# Tuning an antibody Fv against a ribosomal protein acetyltransferase

The target was [Ribosomal protein bS18]-alanine N-acetyltransferase from Neptunicella marina: MSYANFLSCLSGKYFAFVAYQNEQLVGLYLAHQVLDELTLIEVGVAPEYRGKGYGKALMQHFEQQGVKRGAQQFWLEVRESNHIAIALYQSLDFSEIEIRKNYYPSENGHENAVVMSKFTF

The starting Fv, numbered sequentially along each chain, was: VH: QVQLVQSGAEVKKPGASVKVSCRASGYDFTEYPISWVRQAPGQGLEWMGWINPERGKADYSQKLQGRVTMTTDTSTNTVYMELRTLQSDDTAVYYCARLVGHPYFPGRFFAMDVWGQGTTVTVSS VL: DVVMTQSPLSLPVTLGQPASISCRSSQSLLDKYRRNLLNWFQQGPGQSPRRLIYKASRRFSGVPDRFSGSGSGTDFTLKISRVEAEDVGVYYCMQNFDERFTFGGGTKVEIK

Co-folded model of the target and the binder:
């Protein structure tokens, strides 16, 4: 799986990569860096590639890029109902740190966000 | 190249006001708050307050509350600090400094990463 | 307000020798995200302060590796492993745990 750097359109504190397999879009992620901390803003796998380990590969690439850039701590937020993503992040040694009540819109009003973090050391 | 360039030295009498400017360049002005710090002759650094250019919201030290006002002009990427009712102990070098923080967690600033050259304000009778 | 206390106030050092500066806070600077919210600055004679260390131990880009920060909670240390002529000046710690930042009183490093 190959990765292409997507140039930041806002500032040098963002970076993004798009992943391809056989010239087909597999997924992408967008990250934000402040000093030695990185936040995963977006991560997504194209529908036809879901359930095949590409989400883990994207996260591993994000972490490798973060370490290369001097990150010592990673952050993300995820819908509380997204059990698949939470399990993935936990398998990569992210820990739940905090719940943000009613953070995300949903069909029945709002949904909580789980804030997760991982140290690189 | 990120820079903060301040207005020139001022000499004031007690009871007057001073307005010091700090012009930012080399970065997106609205993404970083500016802090003001002063240093009296032979003394240490004293934090005065900060202003967020995006929302125009400011917070001031307790000591200076009511005497200091900070404003921004986003068309010129400039922050202004006005200190009113000057007294002799307001004689100092006044610095602006850019604040760096975590954008996704409230109100947490890690560092003052870029400093202006300083503006000497002398208050003498 | 959080009170920051530095020692010593003056530190004469021989070129090439180590220097150690202490900073103590009146309350813990360790936040709920496991970050020690303490900065170090250096101010050369006649100069603006400049950044050295954030989060107690992290060097800013361009800061020589002879500078190191350590400590957690209330007790922090800045060390210079081999003092050079350009290291003279006043060193300040600053807490950014509280929204109203406070500085230590400063430590003057000079060559004897």
């Amino acid at each position: 799986m190959s990765y292409a750097n997507f140039l930041s359109c806002l500032s040098g504190k963002y970076f993004a990569f798009v992943a391809y397999q056989n010239e087909q879009l597999v997924g992408l992620y967008l990250a934000h860096q402040v000093l030695d901390e990185l936040t995963l803003i977006e991560v997504g796998v194209a529908p036809e590639y879901r359930g095949k380990g590409y989400g883990k590969a994207l996260m591993q690439h994000f972490e490798q890029q973060g370490v290369k850039r001097g990150a010592q701590q990673f952050w993300l937020e995820v819908r509380e109902s997204n059990h698949i993503a939470i399990a993935l992040y936990q398998s990569l040694d992210f820990s739940e740190i905090e719940i943000r009540k009613n953070y995300y819109p949903s069909e029945n009003g709002h949904e909580n966000a789980v804030v997760m973090s991982k140290f690189t050391f | 190249q990120v820079q903060l360039v301040q207005s020139g030295a001022e000499v004031k009498k007690p009871g007057a006001s001073v307005k010091v400017s700090c012009r930012a360049s080399g970065y997106d002005f609205t993404e970083y708050p500016i802090s003001w710090v002063r240093q009296a002759p032979g003394q240490g650094l004293e934090w005065m307050g900060w202003i967020n250019p995006e929302r125009g919201k400011a917070d001031y030290s307790q000591k200076l509350q009511g005497r200091v006002t900070m404003t921004t002009d986003t068309s010129t990427n400039t922050v202004y600090m006005e200190l009113r009712t000057l007294q002799s102990d307001d004689t100092a070098v006044y610095y602006c400094a850019r604040l760096v923080g975590h954008p996704y967690f409230p109100g947490r600033f890690f560092a003052m990463d870029v400093w202006g050259q300083g503006t000497t304000v002398t208050v003498s009778s | 307000d959080v009170v920051m206390t530095q020692s010593p106030l003056s530190l004469p050092v021989t070129l090439g020798q180590p220097a150690s500066i202490s900073c103590r806070s009146s309350q813990s600077l360790l936040d709920k995200y496991r970050r020690n919210l303490l900065n170090w600055f250096q101010q050369g004679p006649g100069q603006s302060p400049r950044r050295l260390i954030y989060k107690a131990s992290r060097r800013f880009s361009g800061v020589p590796d002879r500078f190191s920060g350590s400590g957690s909670g209330t007790d922090f240390t800045l060390k210079i492993s081999r003092v050079e002529a350009e290291d003279v000046g006043v060193y300040y710690c600053m807490q950014n745990f509280d929204e109203r930042f406070t500085f230590g009183g400063g430590t003057k490093v000079e060559i004897k």

Nothing was measured in the lab, so every structure and outcome here is a computational prediction.

## The heavy CDR3 and the light-chain loops

The first mutant combined heavy Tyr32Gly, heavy Phe105Arg and light Arg34Leu. On the target, Tyr32 had grazed Lys13, Phe105 had rested against Trp75, Arg100 and Val115, and Arg34 had leaned on Phe119. Set against the parent, the best design so far, it was predicted to be a roughly equivalent binder and was not carried forward. Gly32 made no lasting contact, Leu34 still met target Phe119, and Arg105 kept target Trp75 while pairing with Glu37. That salt bridge may have offset the lost packing.

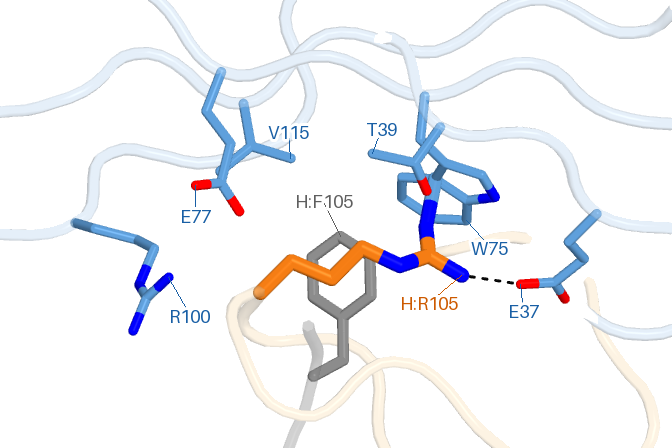
Heavy Phe105Arg near target Glu37, Trp75 and Arg100, with the old side chain gray, the new one orange and target residues blue. Dashes in these pictures mark polar contacts in a single prediction; the text follows the consensus of the predictions, so the two can differ.

Light Arg58Tyr came with light Phe60Val. Arg58 had formed a salt bridge to target Asp36 and a hydrogen bond to Gln72, while Phe60 had covered target Leu35. Computed binding was far weaker. No reliable complex emerged, but losing both a complementary charge and a large hydrophobic cover is a plausible cause.

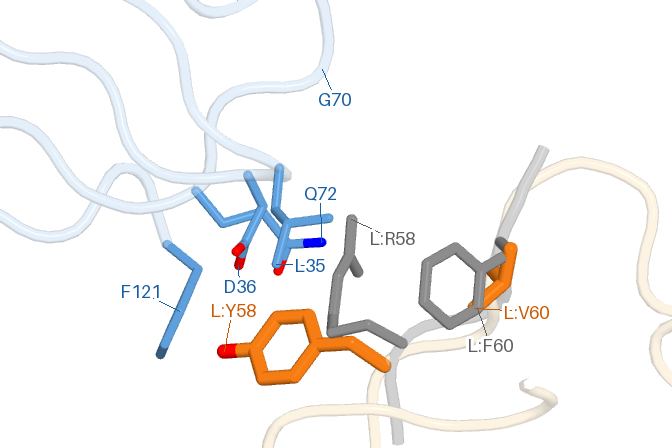
Light Arg58Tyr and Phe60Val by target Leu35, Asp36 and Gln72.

Heavy His102Asn, Pro103Val and Phe110Leu were tried together. His102 had lain against target Trp75, Pro103 had brushed target His32, and Phe110 had contacted target Leu35 and Glu37. The predicted association improved, and this mutant became the parent. Asn102 hydrogen-bonded to target Glu37, Leu110 kept the old contacts, and Val103 had no stable partner. Heavy Tyr104 also settled against target Tyr14. An amide donor suits a carboxylate, though the gain belonged to the three replacements jointly.

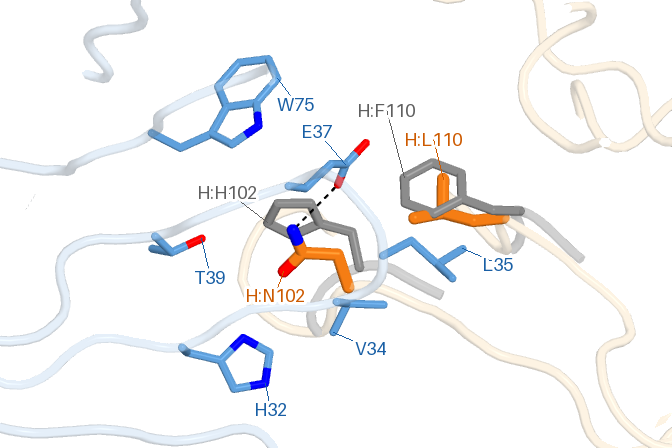
Heavy His102Asn and Phe110Leu near target Leu35, Glu37 and Trp75.

Heavy Tyr104Phe was paired with light Tyr33Lys. Tyr104 had sat among target Tyr14, His32, Thr39 and Ile41, hydrogen-bonding to Tyr14. Tyr33 had lain on target Trp75 and Ile97 and hydrogen-bonded to Glu98. The mutant was a weaker predicted binder than the parent. Phe104 kept the packing but traded its hydrogen bond for a backbone one to target Arg100. Lys33 formed a salt bridge to target Glu98, but light Lys32 lost its own, and the new charge sat close to target Arg100. Repulsion without a net electrostatic gain may explain the drop.

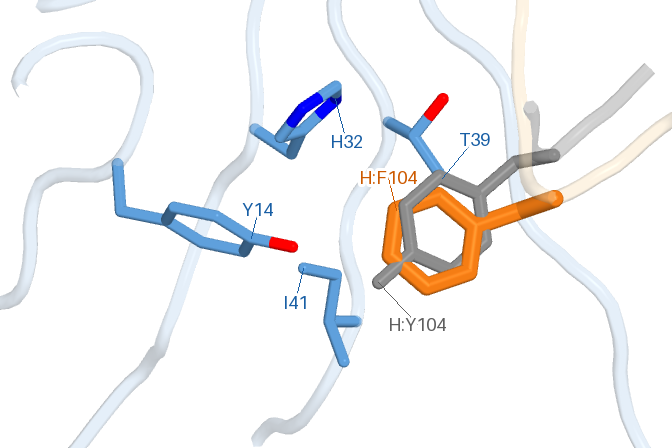
Heavy Tyr104Phe among target Tyr14, His32, Thr39 and Ile41.

## Around the target's Leu35, Asp36 and Glu37

The next mutant carried light Arg34Asp, Tyr54Thr and Lys55Ile. Arg34 had touched target Phe119, the framework residue Tyr54 had covered target Leu35 and Asp36, and Lys55 had formed salt bridges to target Asp36 and Glu37. The calculation gave much weaker binding and no dependable placement of the Fv. Removing positive charge and adding an acid probably suited this acidic patch poorly.

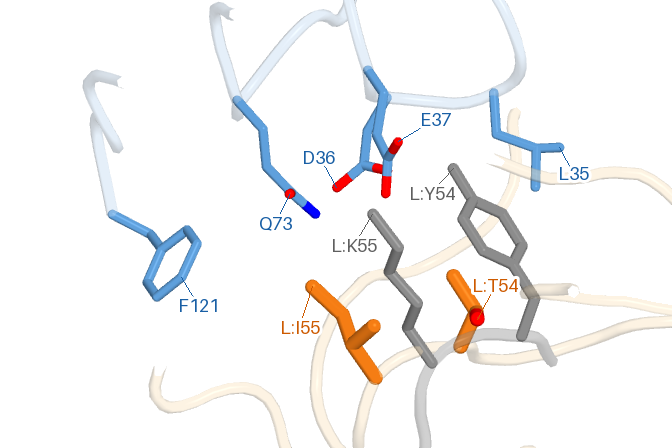
Light Lys55Ile and Tyr54Thr by target Leu35, Asp36 and Glu37.

Heavy Val100Pro and Pro106Asp replaced a valine resting on target Leu35 and a proline skimming target Arg100. The modelled association deteriorated. Pro100 lost its contact, and Asp106 formed no salt bridge with the arginine. Heavy Asn102 also let go of target Glu37, and heavy Tyr104 of target Tyr14. Proline restricts the backbone, so adding one and removing another may have reshaped the loop.

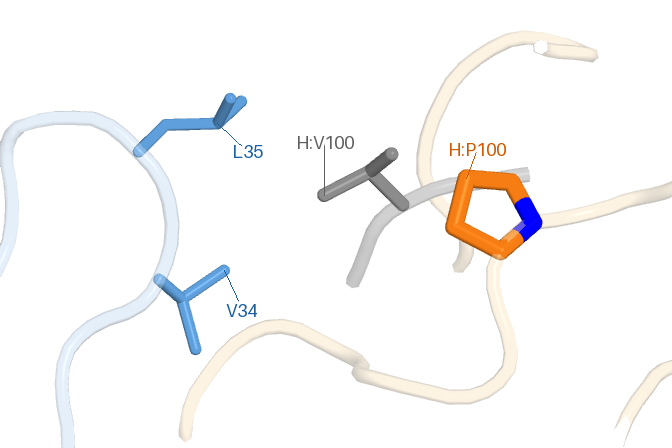
Heavy Val100Pro beside target Val34 and Leu35.

Heavy Val100Leu, heavy Leu110Val and light Tyr54Arg changed residues that had all touched target Leu35, with Leu110 also reaching Glu37 and Tyr54 reaching Asp36. This mutant was predicted to be a far weaker binder than the parent. Leu100 and Arg54 still met target Leu35, and Arg54 gained a salt bridge to Asp36. However, the shorter Val110 hardly reached the target, light Phe60 left target Leu35, and heavy Asn102 switched from target Glu37 to Thr39. The added charge apparently could not make up for the looser hydrophobic fit.

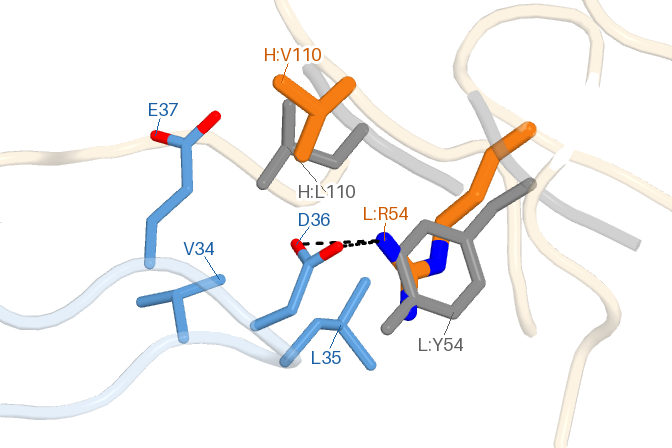
Light Tyr54Arg and heavy Leu110Val around target Leu35, Asp36 and Glu37.

Heavy Asn102Tyr and Phe105Leu were combined with light Lys55Arg. Asn102 had bonded to target Glu37, Phe105 had met target Trp75, Arg100 and Val115, and Lys55 had engaged target Asp36, Glu37 and Gln73. Computed binding fell sharply, leaving no trustworthy structure to inspect. Since position 55 stayed positive, the bulkier Tyr102 was a reasonable suspect, but it was not isolated.

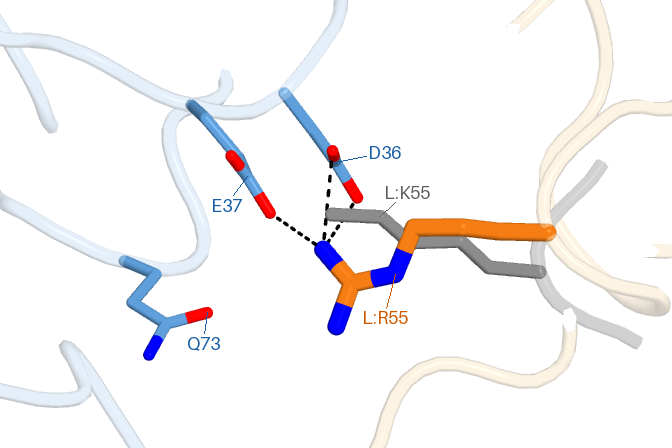
Light Lys55Arg near target Asp36, Glu37 and Gln73.

## The heavy CDR3 tip and its neighbours

Heavy Tyr104Val came with light Arg58Ser. Tyr104 had contacted target Tyr14, His32, Thr39 and Ile41, and Arg58 had held target Asp36 and Gln72. The predicted association worsened. Val104 reached only target Thr39 and Ile41, while Ser58 offered target Asp36 a hydrogen bond in place of a salt bridge. Both side chains were probably too short, and serine also lacked the charge.

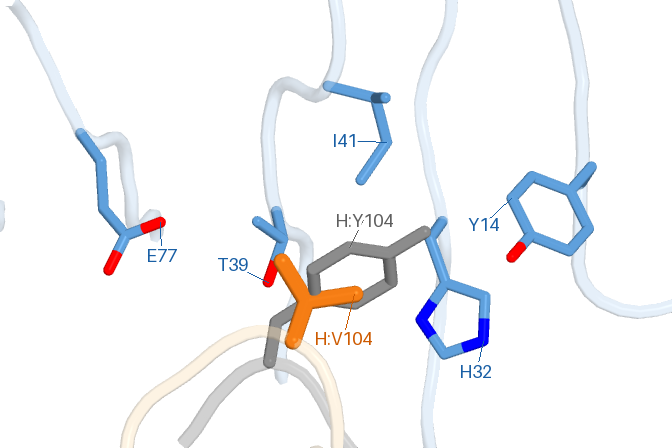
Heavy Tyr104Val near target Tyr14, His32, Thr39 and Ile41.

Heavy Phe105Tyr altered the ring lying on target Trp75, Arg100 and Val115, and light Tyr54Leu replaced the one over target Leu35 and Asp36. Compared with the parent, the mutant was a weaker binder in the model. Tyr105 actually gained contacts, including hydrogen bonds to target Glu77. Leu54 kept only target Leu35, though, while light Arg58 lost its salt bridge and light Phe60 its packing. The light-chain losses seem to have outweighed the gains.

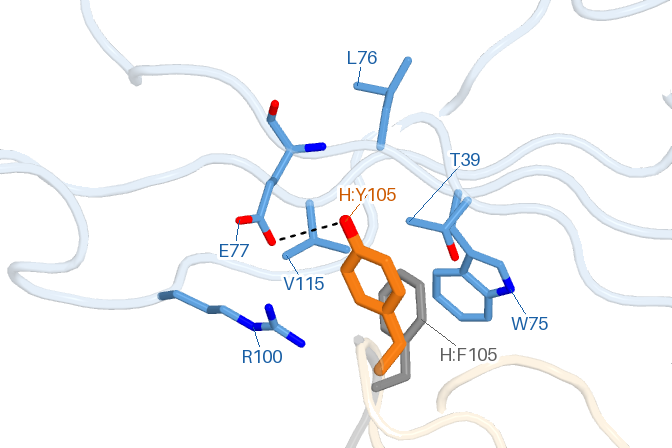
Heavy Phe105Tyr near target Trp75, Glu77, Arg100 and Val115.

Heavy Asp28Thr, at a position with no regular partner, accompanied heavy Tyr104Leu, in the patch around target Tyr14 and Ile41. Computed binding was tighter, making this the new parent. Thr28 only brushed target Ser11. Leu104 lay against target Thr39, Trp75, Leu76 and Glu77, with a backbone hydrogen bond to Arg100. Heavy Asn102 and Val103 gained target Thr39 and His32 respectively, although heavy Phe105 kept only target Trp75. Leucine probably let the loop sit better on these strands, but a contribution from Thr28 cannot be excluded.

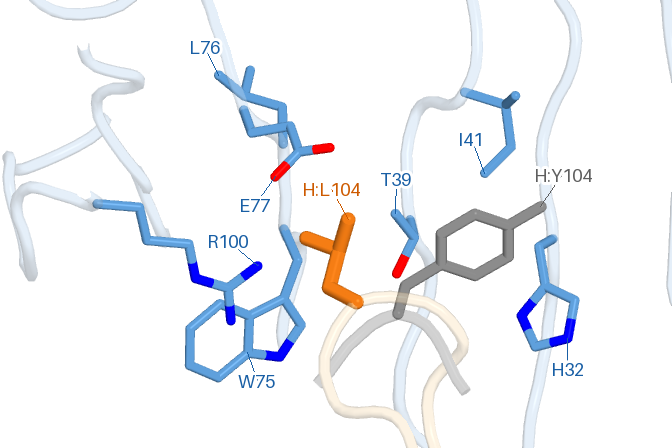
Heavy Tyr104Leu among target Thr39, Trp75, Leu76 and Glu77.

Heavy Asn102Tyr was then paired with heavy Val103Asn. Asn102 had hydrogen-bonded to target Glu37 and Thr39, and Val103 had nestled against target His32 and Thr39. The modelled association deteriorated badly. Neither new residue held the target, and heavy Leu104 came away from target Thr39, Trp75 and Leu76. As in the earlier Tyr102 mutant, the ring may have been too large for the amide's site, and Asn103 also removed a hydrophobic contact.

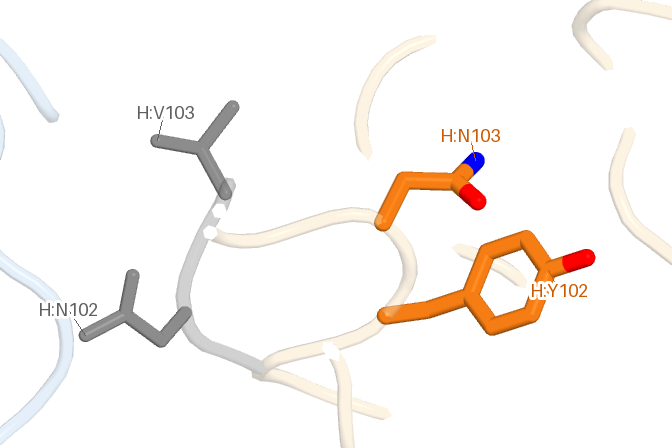
Heavy Val103Asn and Asn102Tyr, with the old binder laid onto the new pose and no target residue near enough to draw.

## The interface edges and the Trp75 face

Heavy Tyr32Asp, heavy Gly101Tyr and light Arg58Lys came together. Tyr32 had grazed target Lys13, Gly101 had skimmed target His32 and Val34, and Arg58 had bonded to target Asp36 and Gln72. The mutant was a stronger predicted binder than the parent and took its place. Asp32 formed a salt bridge with target Lys13, Tyr101 remained a glancing contact, and Lys58 preserved the arginine's polar bonds. The new charge pair was the likeliest contributor, even though heavy Arg98 now sat near the same lysine.

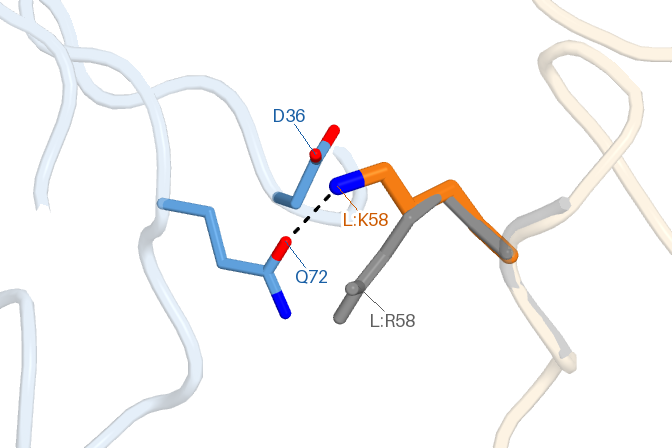
Light Arg58Lys beside target Asp36 and Gln72.

Heavy Leu104Ile and Phe105Val were joined by light Arg35Leu. Leu104 had spanned target Thr39, Trp75, Leu76 and Glu77, Phe105 had touched target Trp75, and Arg35 had paired with target Glu37. The calculation gave weaker binding. Ile104 and Val105 kept their predecessors' partners, but light Leu35 met target Phe119 instead, and heavy Val103 slipped off target Thr39. The missing salt bridge was the most visible candidate for the cost.

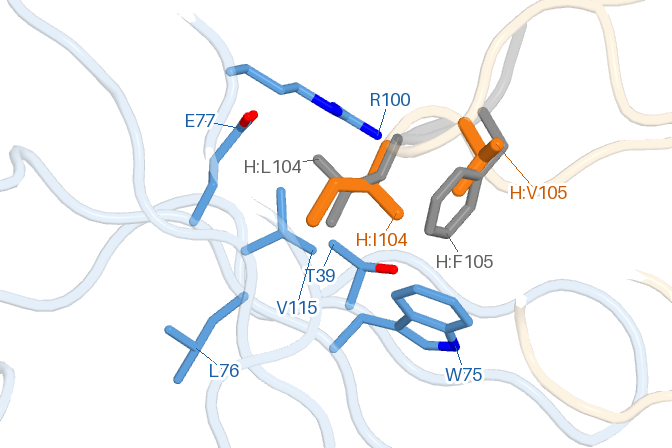
Heavy Leu104Ile and Phe105Val near target Thr39, Trp75 and Glu77.

Heavy Leu104Val shortened the side chain on the target's Trp75 strand, and light Phe60Val shrank the cover on target Leu35. The predicted association declined steeply. The Fv shifted, Val104 moved to target His32, Thr39 and Ile41, and Val60 lost contact. Each valine had appeared in an earlier mutant that also scored poorly, suggesting that these positions needed more reach.

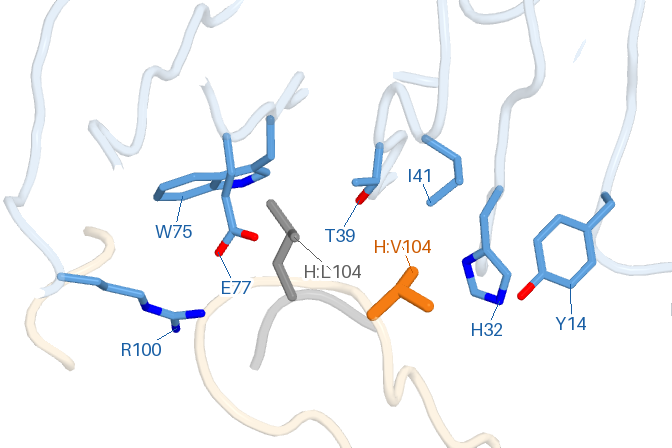
Heavy Leu104Val near target His32, Thr39, Ile41 and Trp75.

Heavy Asp32Trp and Phe105Trp replaced the partners of target Lys13 and Trp75, respectively. Against the parent, this mutant was expected to be a weaker binder. Trp32 lay on target His32 and Val34, and Trp105 added target Val115, but the Lys13 salt bridge vanished and heavy Leu110 left target Glu37. Extra aromatic surface apparently did not replace the charge pair.

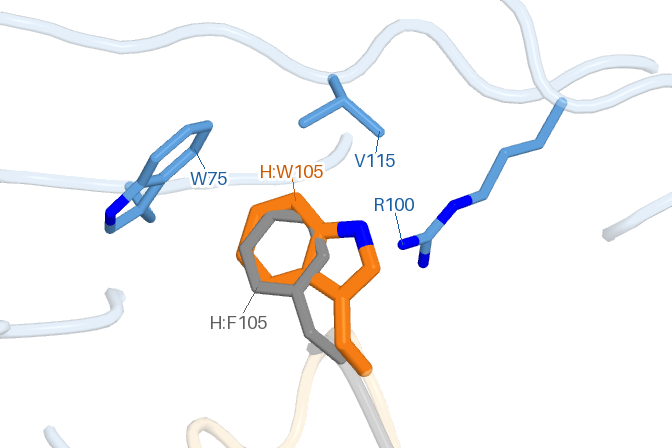
Heavy Phe105Trp by target Trp75, Arg100 and Val115.

Heavy Val103Ala and Phe105Leu were tried with light Lys58Tyr. Val103 had touched target His32 and Thr39, Phe105 target Trp75, and Lys58 had bonded to target Asp36 and Gln72. Computed binding was much weaker. Ala103 lost contact, Leu105 met target Glu37 and Trp75, and Tyr58 merely rested against its former partners. Heavy Asn102 also lost target Thr39. A looser loop and a missing salt bridge probably both contributed.

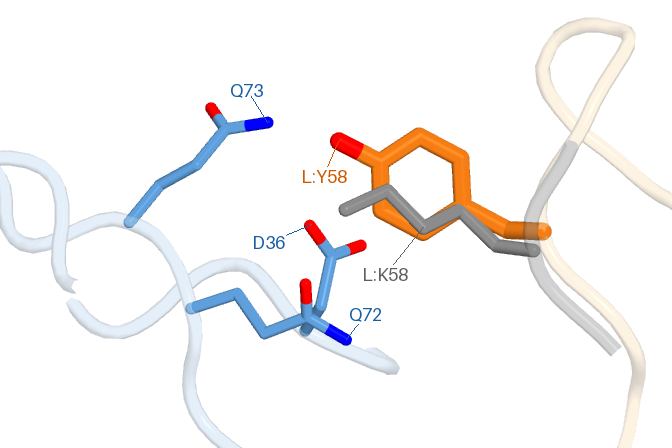
Light Lys58Tyr near target Asp36, Gln72 and Gln73.

## What this target wants from a binder

The best design carried heavy Asp28Thr, Tyr32Asp, Gly101Tyr, His102Asn, Pro103Val, Tyr104Leu and Phe110Leu, plus light Arg58Lys. It was predicted to bind far better than the starting Fv, with a confidently modelled interface.

Its sequence was: VH: QVQLVQSGAEVKKPGASVKVSCRASGYTFTEDPISWVRQAPGQGLEWMGWINPERGKADYSQKLQGRVTMTTDTSTNTVYMELRTLQSDDTAVYYCARLVYNVLFPGRFLAMDVWGQGTTVTVSS VL: DVVMTQSPLSLPVTLGQPASISCRSSQSLLDKYRRNLLNWFQQGPGQSPRRLIYKASKRFSGVPDRFSGSGSGTDFTLKISRVEAEDVGVYYCMQNFDERFTFGGGTKVEIK

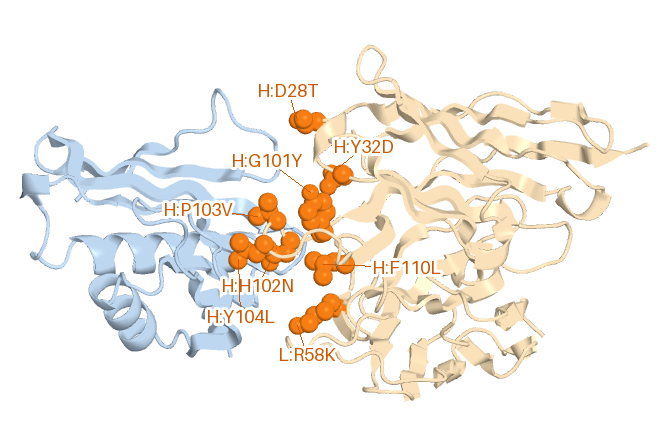
The final complex, with the target pale blue, the binder pale orange and side chains that differ from the start as orange spheres.

Because every mutant combined replacements, the preferences at single positions are inferences. The predictions favored positive side chains at light 35, 55 and 58, facing target Asp36 and Glu37, with either lysine or arginine serving at 58. They also favored covering target Leu35 with light Tyr54, light Phe60 and a residue of at least leucine's size at heavy 110.

Across the target's strands, the favored heavy CDR3 had a compact hydrogen-bonding Asn102 for target Glu37 and Thr39, then hydrophobic Val103, Leu104 and Phe105 running from target His32 to Trp75. Light Tyr33 shared that tryptophan and, with light Lys32, held target Glu98. At the edge, an acid at heavy 32 suited target Lys13.

The predictions argued against neutralizing the light chain's contacts with the acidic patch, shrinking the cover on target Leu35, or placing light Lys33 near target Arg100. On the heavy chain, mutants with proline at 100, tyrosine at 102 or valine at 104 all fared poorly. Added contacts were no guarantee of better predicted binding when established ones were lost elsewhere.